# Nanobody variants against a DUF5133 domain-containing protein

The target is a DUF5133 domain-containing protein, or possibly one domain of it. The nanobody's site is mostly helical and draws on two stretches of the target chain.

Target sequence: MIIPAEKELRSVLARFAQARIEHDVCPTGLTSRTLEDTTYTLCVMTGARTAEEALRTADALLEQYADRTSVSREDEALAA

Starting nanobody: EVQLLESGGGEVQPGGSLRLSCAASGFEISEDIMSWYRQAPGKQREWVSEILFRRTKNYAESVKGRFTISRDNAKNTLYLQMSSLRAEDTAVYYCAKFSFAMPFGGGTHWGQGTLVTVKP

This is the structural model for those sequences.
């Protein structure tokens, strides 16, 4: 699998989050399909067979992107 | 039995800070995607923030730079540190655990909510 661009991955993750909210508030065929579509896109993008595996892979990729670009230590280190 | 118990809500002045806590039981928060949502009076529930399995954190545009999600795996507790609070942040805040469904999709397990009121 080719490593996805950070912007594309973050965009799909944001749409997945929105789809989760919309489906939970208003469970219709349309909102279910949107959740399934964004989940499927994550699976294809990450090479995973399941949504859980897809998100675990996405999490690792996001950490990898951050490490590559956060050579400076100005990343928002969270003391809390 | 998955349980999520939010606390830390209250009244605060504009520009103030609060830290919300969500004590989880029945699962390990390090194994799941944890999120904060909020619902203002008369509005639909909206996503605020999420933390993925390791330390990747994502925020809604309306709260970036002001809110920080974190967790303490030893206490199985999720946190939301809120700073620079505004009247628009007034809402009931919910802790949420996302559960996947096979092959795709999923659902959300909600806590009971904790009220945050930012008084003018």
């Amino acid at each position: 699998m080719i490593i996805p661009a950070e912007k594309e991955l973050r965009s799909v993750l944001a749409r997945f989050a929105q789809a989760r909210i919309e489906h939970d508030v208003c469970p219709t065929g349309l909102t279910s399909r949107t959740l399934e579509d964004t989940t499927y896109t994550l699976c294809v993008m990450t090479g995973a067979r399941t949504a859980e595996e897809a998100l675990r892979t996405a999490d690792a990729l996001l950490e990898q992107y951050a490490d590559r670009t956060s050579v400076s230590r100005e990343d928002e280190a969270l003391a809390a | 039995e998955v349980q999520l118990l939010e606390s830390g809500g209250g009244e605060v002045q504009p520009g103030g800070s609060l830290r919300l806590s969500c004590a989880a039981s029945g699962f390990e928060i390090s194994e799941d995607i944890m999120s904060w949502y909020r619902q203002a009076p008369g509005k639909q529930r909206e996503w605020v923030s999420e933390i993925l399995f390791r330390r990747t954190k994502n925020y809604a545009e309306s709260v970036k730079g002001r809110f920080t999600i974190s967790r303490d795996n030893a206490k199985n507790t999720l946190y939301l540190q809120m700073s620079s609070l505004r009247a628009e942040d007034t809402a009931v805040y919910y802790c949420a655990k996302f559960s996947f469904a096979m092959p795709f999709g999923g659902g959300t397990h909600w806590g009971q909510g904790t009220l945050v009121t930012v008084k003018p």

One stretch runs from target R10 to C26 and the other from A51 to E63, and both mix charged and hydrophobic side chains. All structures and outcomes here come from computation, not from laboratory measurement.

Mutations are always in the binder. Each variant is made from, and compared with, the reference: the best design up to that point, initially the starting nanobody.

## 1. G105P

Binder G105, in CDR3, only grazes target L35. With proline here, predicted binding is about the same, and the reference stays. P105 lightly brushes target H23, while binder F104 gains contact with target L35 and binder W47 loses target A17. The position seems peripheral.

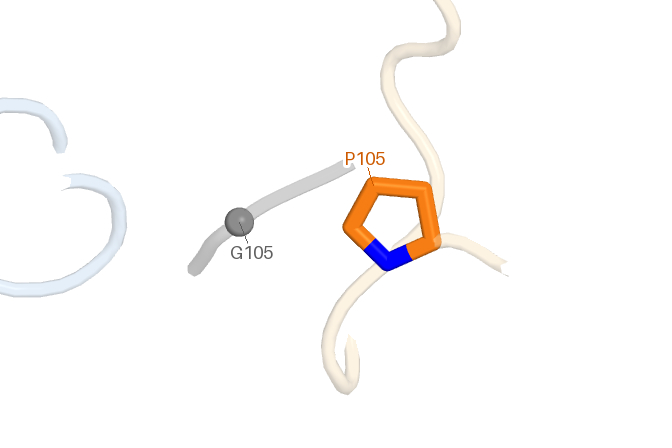
G105P, with the old binder laid onto the new pose, the old side chain gray and the new one orange; target residues, blue in close-ups, are too distant to appear here. In every panel, a dashed line is a polar contact in that particular model; the text counts only contacts that most of the models share.

## 2. L52D

Binder L52, in CDR2, rests against target D59. The aspartate variant is expected to be a weaker binder and is dropped. It cannot be placed reliably on the target, but a carboxylate next to target D59 would plausibly be repelled.

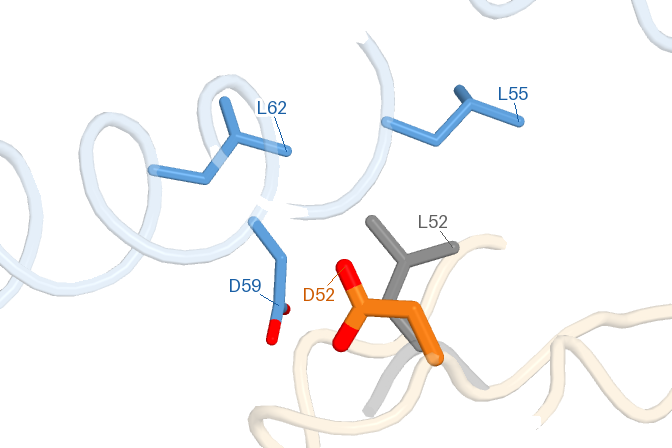
L52D laid onto the reference pose, with target L55, D59 and L62.

## 3. R55H

Binder R55, in CDR2, forms a salt bridge with target E63. Histidine leaves the expected binding essentially unchanged and is not carried forward. H55 lies against target E63 and hydrogen-bonds to it, which suggests that a full positive charge is unnecessary here.

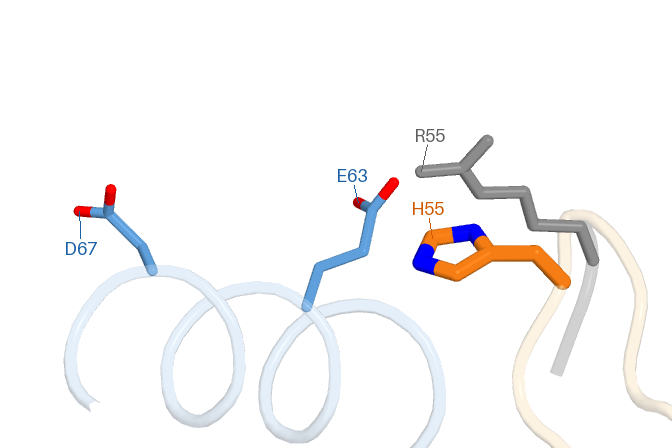
R55H with target E63 and D67.

## 4. I33Y and T108Y

Binder I33, in CDR1, contacts target L55, while binder T108, in CDR3, hardly reaches target D24. The double mutant is predicted to bind more tightly and becomes the reference.

Y33 keeps the contact with target L55 and adds packing and a hydrogen bond to target R20. Y108 lies against target R20, I21 and D24, hydrogen-bonding to R20 and the backbone of I21. Tyrosine probably suits this arginine because it offers both a flat ring and a hydroxyl. This variant does not separate the two mutations' contributions.

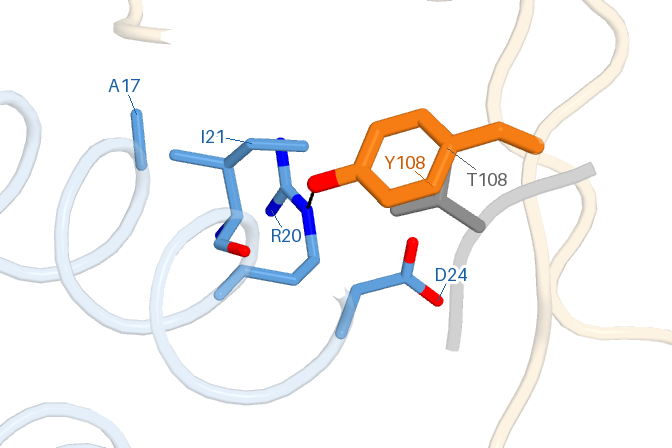
T108Y with target A17, R20, I21 and D24.

## 5. F53I

Binder F53, in CDR2, sits against target L55 and R56, and its backbone hydrogen-bonds to target D59. With isoleucine, the nanobody is predicted to bind far more weakly, so F53 stays. The modelled complex is too uncertain to read. A short, branched side chain may be unable to cover the surface that the ring spans.

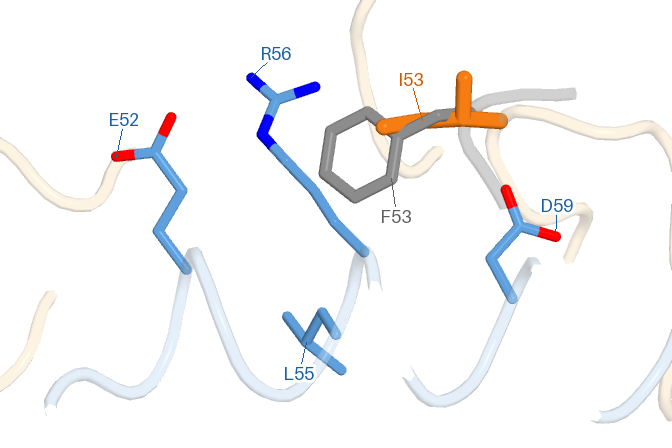
F53I with target E52, L55, R56 and D59.

## 6. Y33R

Binder Y33 touches target R20 and L55 and hydrogen-bonds to R20. Arginine in its place is expected to make a much weaker binder and is rejected. No dependable binding geometry emerges. Losing the ring and bringing a positive charge next to target R20 are both likely costs.

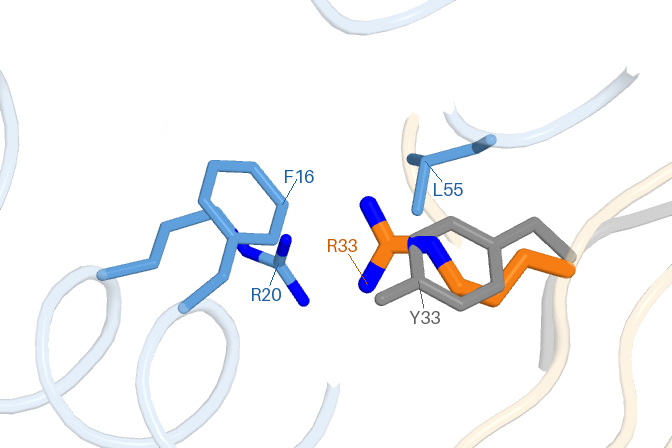
Y33R laid onto the reference pose, with target F16, R20 and L55.

## 7. N58D and F98R

Binder N58, in CDR2, hydrogen-bonds to both the backbone and side chain of target R10. Binder F98, in CDR3, leans on target R20. The variant is predicted to bind far more weakly, and neither mutation is kept. Its contacts cannot be assigned with confidence. R98 may repel target R20, and D58 lacks the amide hydrogen-bond donor, so either or both could be responsible.

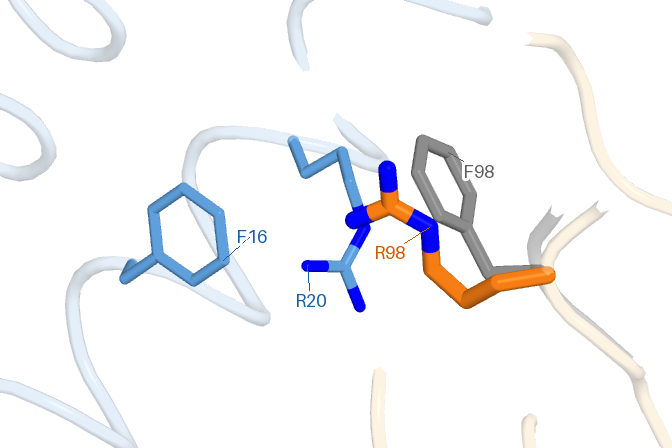
F98R laid onto the reference pose, with target F16 and R20.

## 8. K57W

In the reference, binder K57 of CDR2 hydrogen-bonds through its backbone to target R10. The tryptophan variant is expected to be a stronger binder and takes over as the reference.

W57 makes the same backbone bond. Binder T56 gains contact with target E63 as binder R54 loses its packing there, and binder F53 and T56 each lose a hydrogen bond to target D59. These changes do not readily explain the gain.

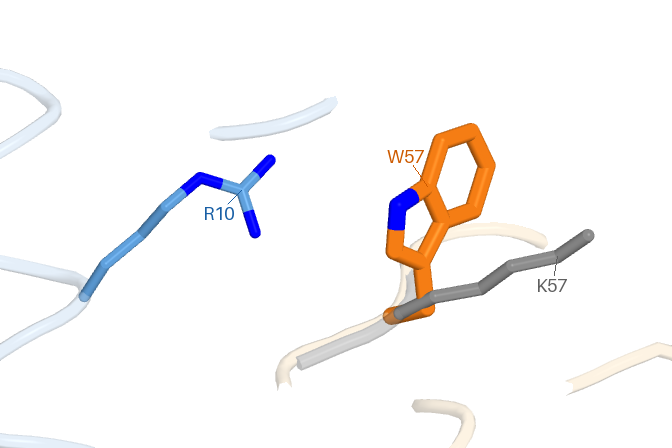
K57W with target R10.

## 9. N58E and F100S

Binder N58 holds target R10 through hydrogen bonds and packing, and binder F100, in CDR3, covers target A51, E52 and L55. This pair of mutations is expected to give a much weaker binder, so the reference stands. The variant has no trustworthy placement. Serine probably leaves a hydrophobic patch uncovered and glutamate may fit target R10 poorly, but their effects cannot be separated.

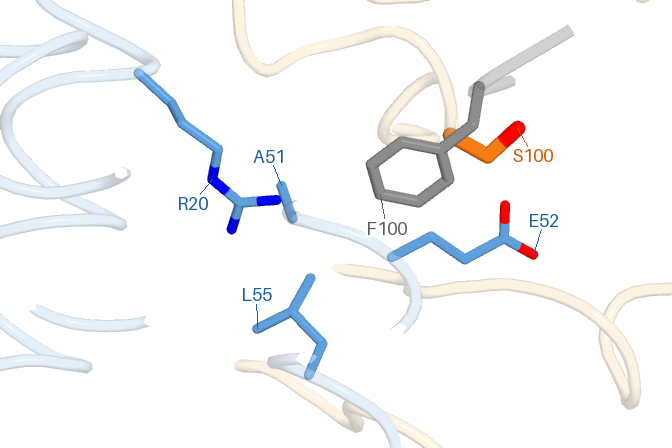
F100S with target R20, A51, E52 and L55.

## 10. F53V and N58H

Both mutations fall in CDR2, where binder F53 contacts target L55 and R56 and binder N58 engages target R10. The variant is predicted to bind far more weakly and is set aside. Its position on the target is uncertain. Valine may share the shortcoming of isoleucine at 53, and histidine may not reproduce the hydrogen bonds of asparagine.

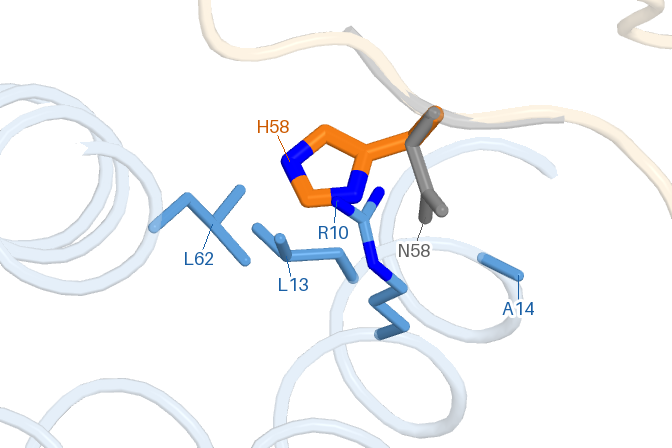
N58H laid onto the reference pose, with target R10, L13, A14 and L62.

## 11. F53K and R55G

Binder F53 lies across target L55 and R56, while binder R55 touches target E63 and forms a salt bridge with it. The double mutant is expected to be a weaker binder and is not kept.

K53 makes only a backbone hydrogen bond to target D59, which G55 just grazes. Binder R54 gains contact with target D59 and A60, and binder T56 loses its backbone bond to D59. At target R20, binder Y33 loses its hold and binder E50 forms a salt bridge. The missing ring is a plausible cause, though this variant alone cannot establish it.

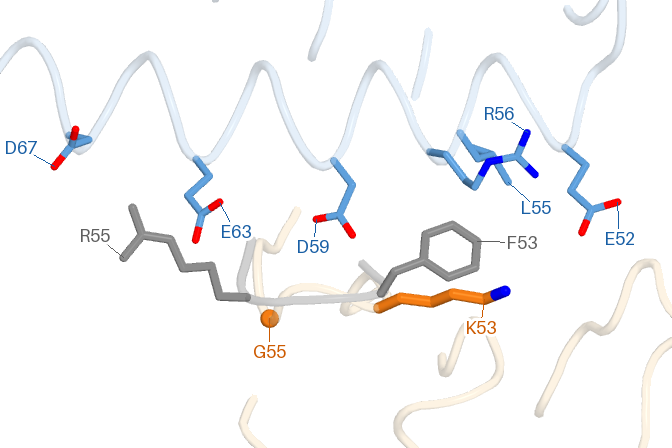
F53K and R55G with target E52, L55, R56, D59, E63 and D67.

## 12. T56S

Binder T56, in CDR2, hydrogen-bonds to target D59 through its backbone and side chain, and touches target D59, L62 and E63. The serine variant is predicted to bind about equally well, so T56 remains. S56 keeps both bonds and adds one to the backbone of target D59, but loses E63. Binder W57 also settles against target R10. The hydroxyl appears sufficient without threonine's methyl group.

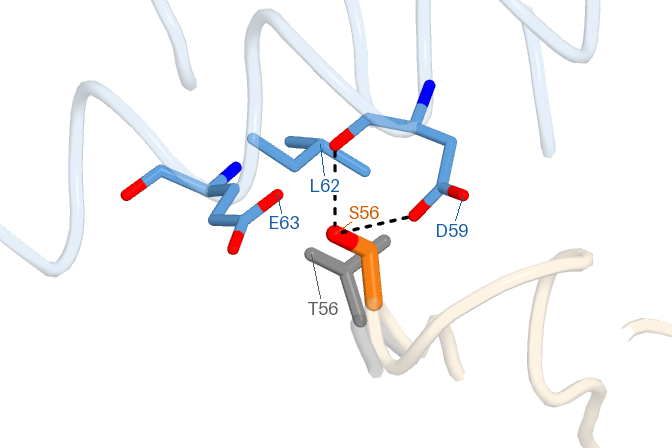
T56S with target D59, L62 and E63.

## 13. F53P

Proline replaces binder F53, whose ring meets target L55 and R56. The result is expected to be a much weaker binder and is discarded. P53 has only a glancing contact with target D59. Binder R54 gains contacts with target D59, A60 and E63, but binder R55 lets go of E63 and binder T56 loses its backbone bond to D59. Proline probably distorts the loop as well as removing the aromatic surface.

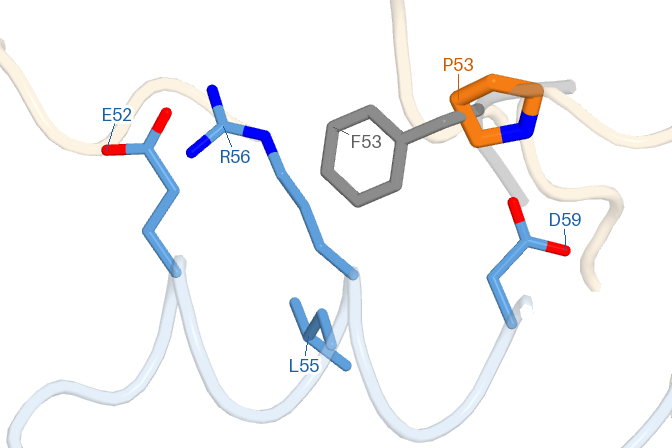
F53P with target E52, L55, R56 and D59.

## 14. E50Q

In the reference, binder E50 of CDR2 only skims target L13 and A17. With glutamine, the nanobody is predicted to bind far more weakly, and E50 is retained.

Q50 makes the same faint contacts, but the binder shifts on the target. Binder Y33 loses target R20 and binder R55 loses packing against target E63. Binder Y37 gains a hydrogen bond to the backbone of target A17, and binder F53 reaches target D59. The direct contacts at 50 do not explain the loss. Its negative charge may help stabilize target R20, its salt-bridge partner in the starting design.

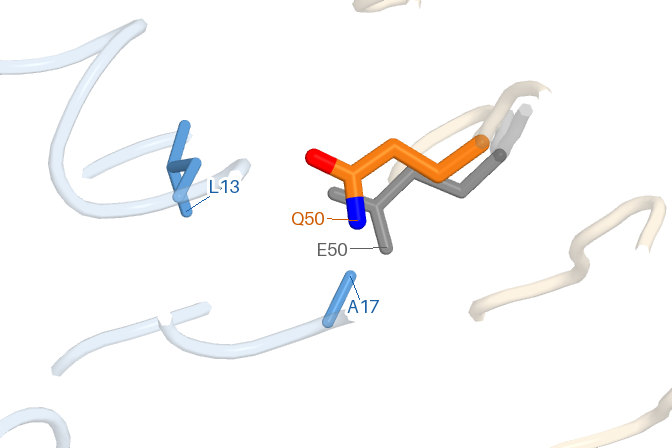
E50Q with target L13 and A17.

## 15. Y33T

Binder Y33 spans target R20 and L55, with a hydrogen bond to R20. Threonine is expected to make a much weaker binder, so the tyrosine stays. T33 scarcely reaches target L55, and binder Y108 also loses its hydrogen bond to target R20. Binder E50 gains a salt bridge to that arginine and binder Y37 bonds to the backbone of target A17, apparently without compensating. Together with Y33R, this suggests that the position needs the ring.

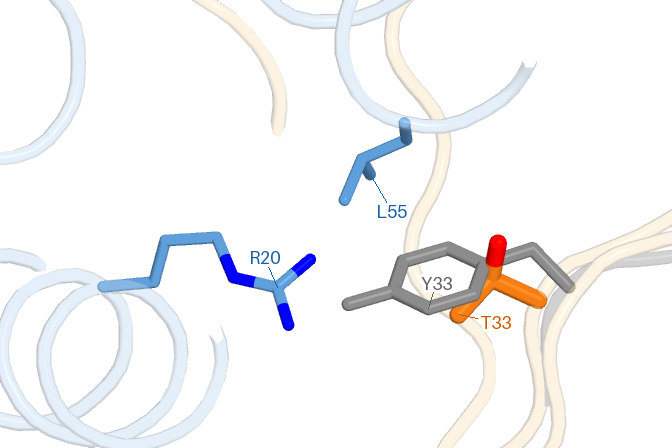
Y33T with target R20 and L55.

## 16. N58M

Binder N58 rests on target R10 and hydrogen-bonds to its backbone and side chain. The methionine variant is predicted to bind far more weakly and is dropped. M58 touches target R10 and L13 but makes neither bond. Nearby, binder T56 trades its contact with target E63 for a bond to the backbone of target D59. Hydrophobic contact seems a poor substitute for the short amide, consistent with the double mutants carrying D58, E58 or H58.

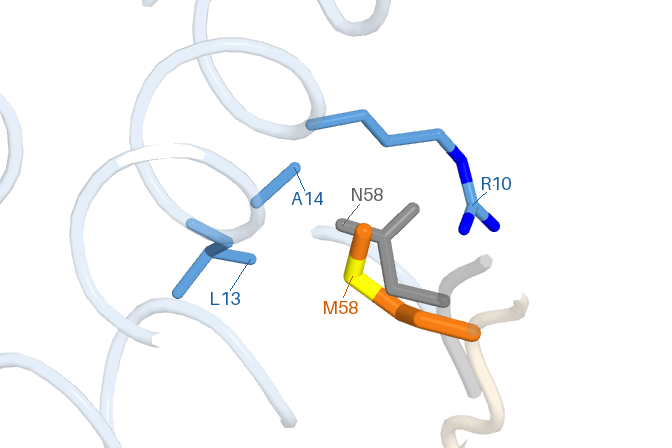
N58M with target R10, L13 and A14.

## 17. Y108T

Binder Y108 covers target R20, I21 and D24 and hydrogen-bonds to R20. Returning it to threonine is expected to give a weaker binder, and Y108 is kept. T108 hydrogen-bonds to target D24 instead, and binder Y33 loses its contacts with target R20. Binder Y37 and R45 gain hydrogen bonds to target A17 and Q18, respectively. Y108 thus contributes in its own right, perhaps partly by holding the arginine where Y33 can reach it.

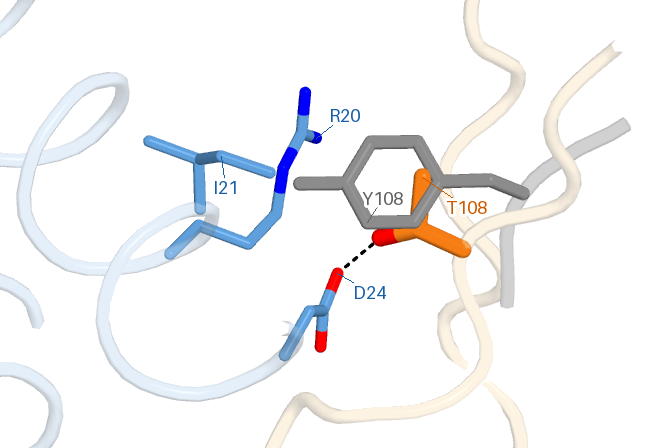
Y108T with target R20, I21 and D24.

## 18. R55H and Y108H

Binder R55 pairs with target E63, and binder Y108 lies over target R20, I21 and D24. With histidine at both positions, the variant is predicted to bind more weakly and is not adopted. H55 merely brushes target D59. H108 keeps the packing and hydrogen-bonds to target D24, but no longer to R20. R55H alone is neutral in an earlier reference, which points toward position 108 without proving it.

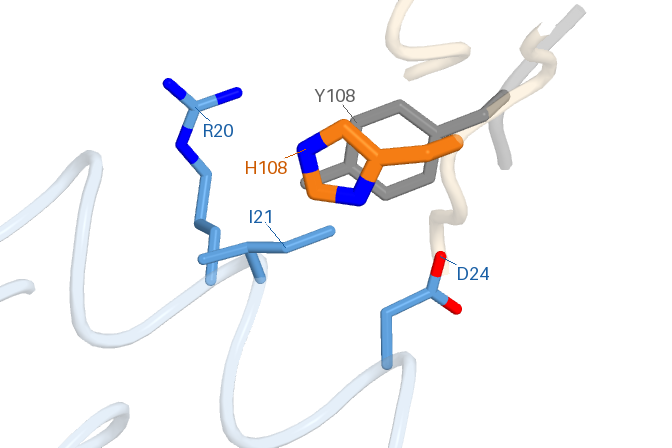
Y108H with target R20, I21 and D24.

## 19. R55G

Glycine removes the side chain of binder R55, which touches target E63 and forms a salt bridge with it. This variant is predicted to bind more tightly and becomes the reference.

G55 makes only slight contact with target D59. Binder R54 now lies against target D59 and E63, and binder F53 regains its backbone bond to D59 while binder T56 loses its own. Glycine's flexibility may let the loop seat better, with R54 supplying a salt bridge to target E63. Variant 11 differs from this one only by F53K, which isolates that mutation as the source of its predicted loss.

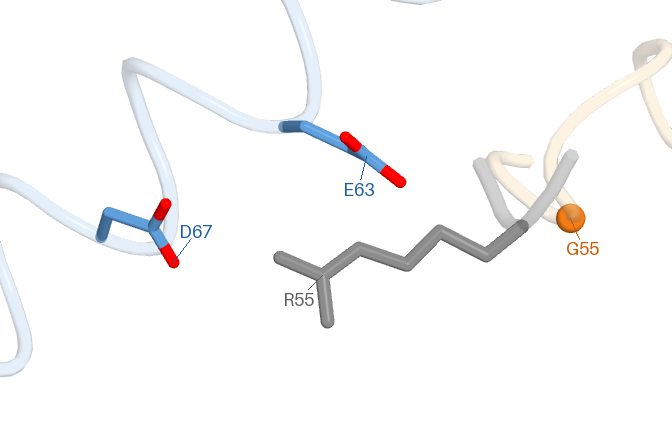
R55G with target E63 and D67.

## The final design

Variant 19 is the best overall, carrying I33Y, R55G, K57W and T108Y. It is expected to be a much stronger binder than the starting nanobody, and its interface is modelled with confidence.

Final sequence: EVQLLESGGGEVQPGGSLRLSCAASGFEISEDYMSWYRQAPGKQREWVSEILFRGTWNYAESVKGRFTISRDNAKNTLYLQMSSLRAEDTAVYYCAKFSFAMPFGGGYHWGQGTLVTVKP

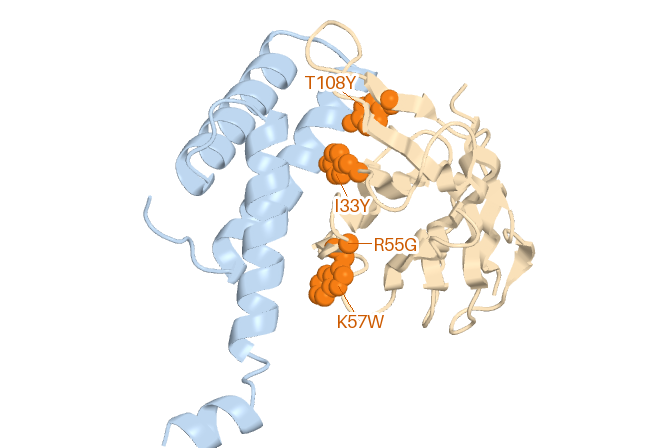
The whole final complex, with the target pale blue, the binder pale orange and the side chains that differ from the start as orange spheres.

## What this target wants from a binder

The predictions favor aromatic side chains around target R20: tyrosines at binder 33 and 108, which both pack and hydrogen-bond, with F98 alongside. They also favor glutamate at binder 50, despite its sparse direct contacts. Binder framework residues Y37, R45 and W110 cover the neighboring target I21.

Around target L55, the predictions favor phenylalanine at binder 53. Binder F100 covers the same area, though it and F98 are changed only in double mutants, so their individual importance is less certain.

Elsewhere in CDR2, the favored pattern is asparagine at 58 to hydrogen-bond with target R10, tryptophan over lysine at 57, and threonine or serine at 56 for target D59. Glycine is preferred at 55, with binder R54 pairing with target E63.

The changes to avoid, as modelled, are aspartate at binder 52, arginine or threonine at 33, threonine at 108, glutamine at 50, a non-aromatic residue at 53, and loss of the amide at 58.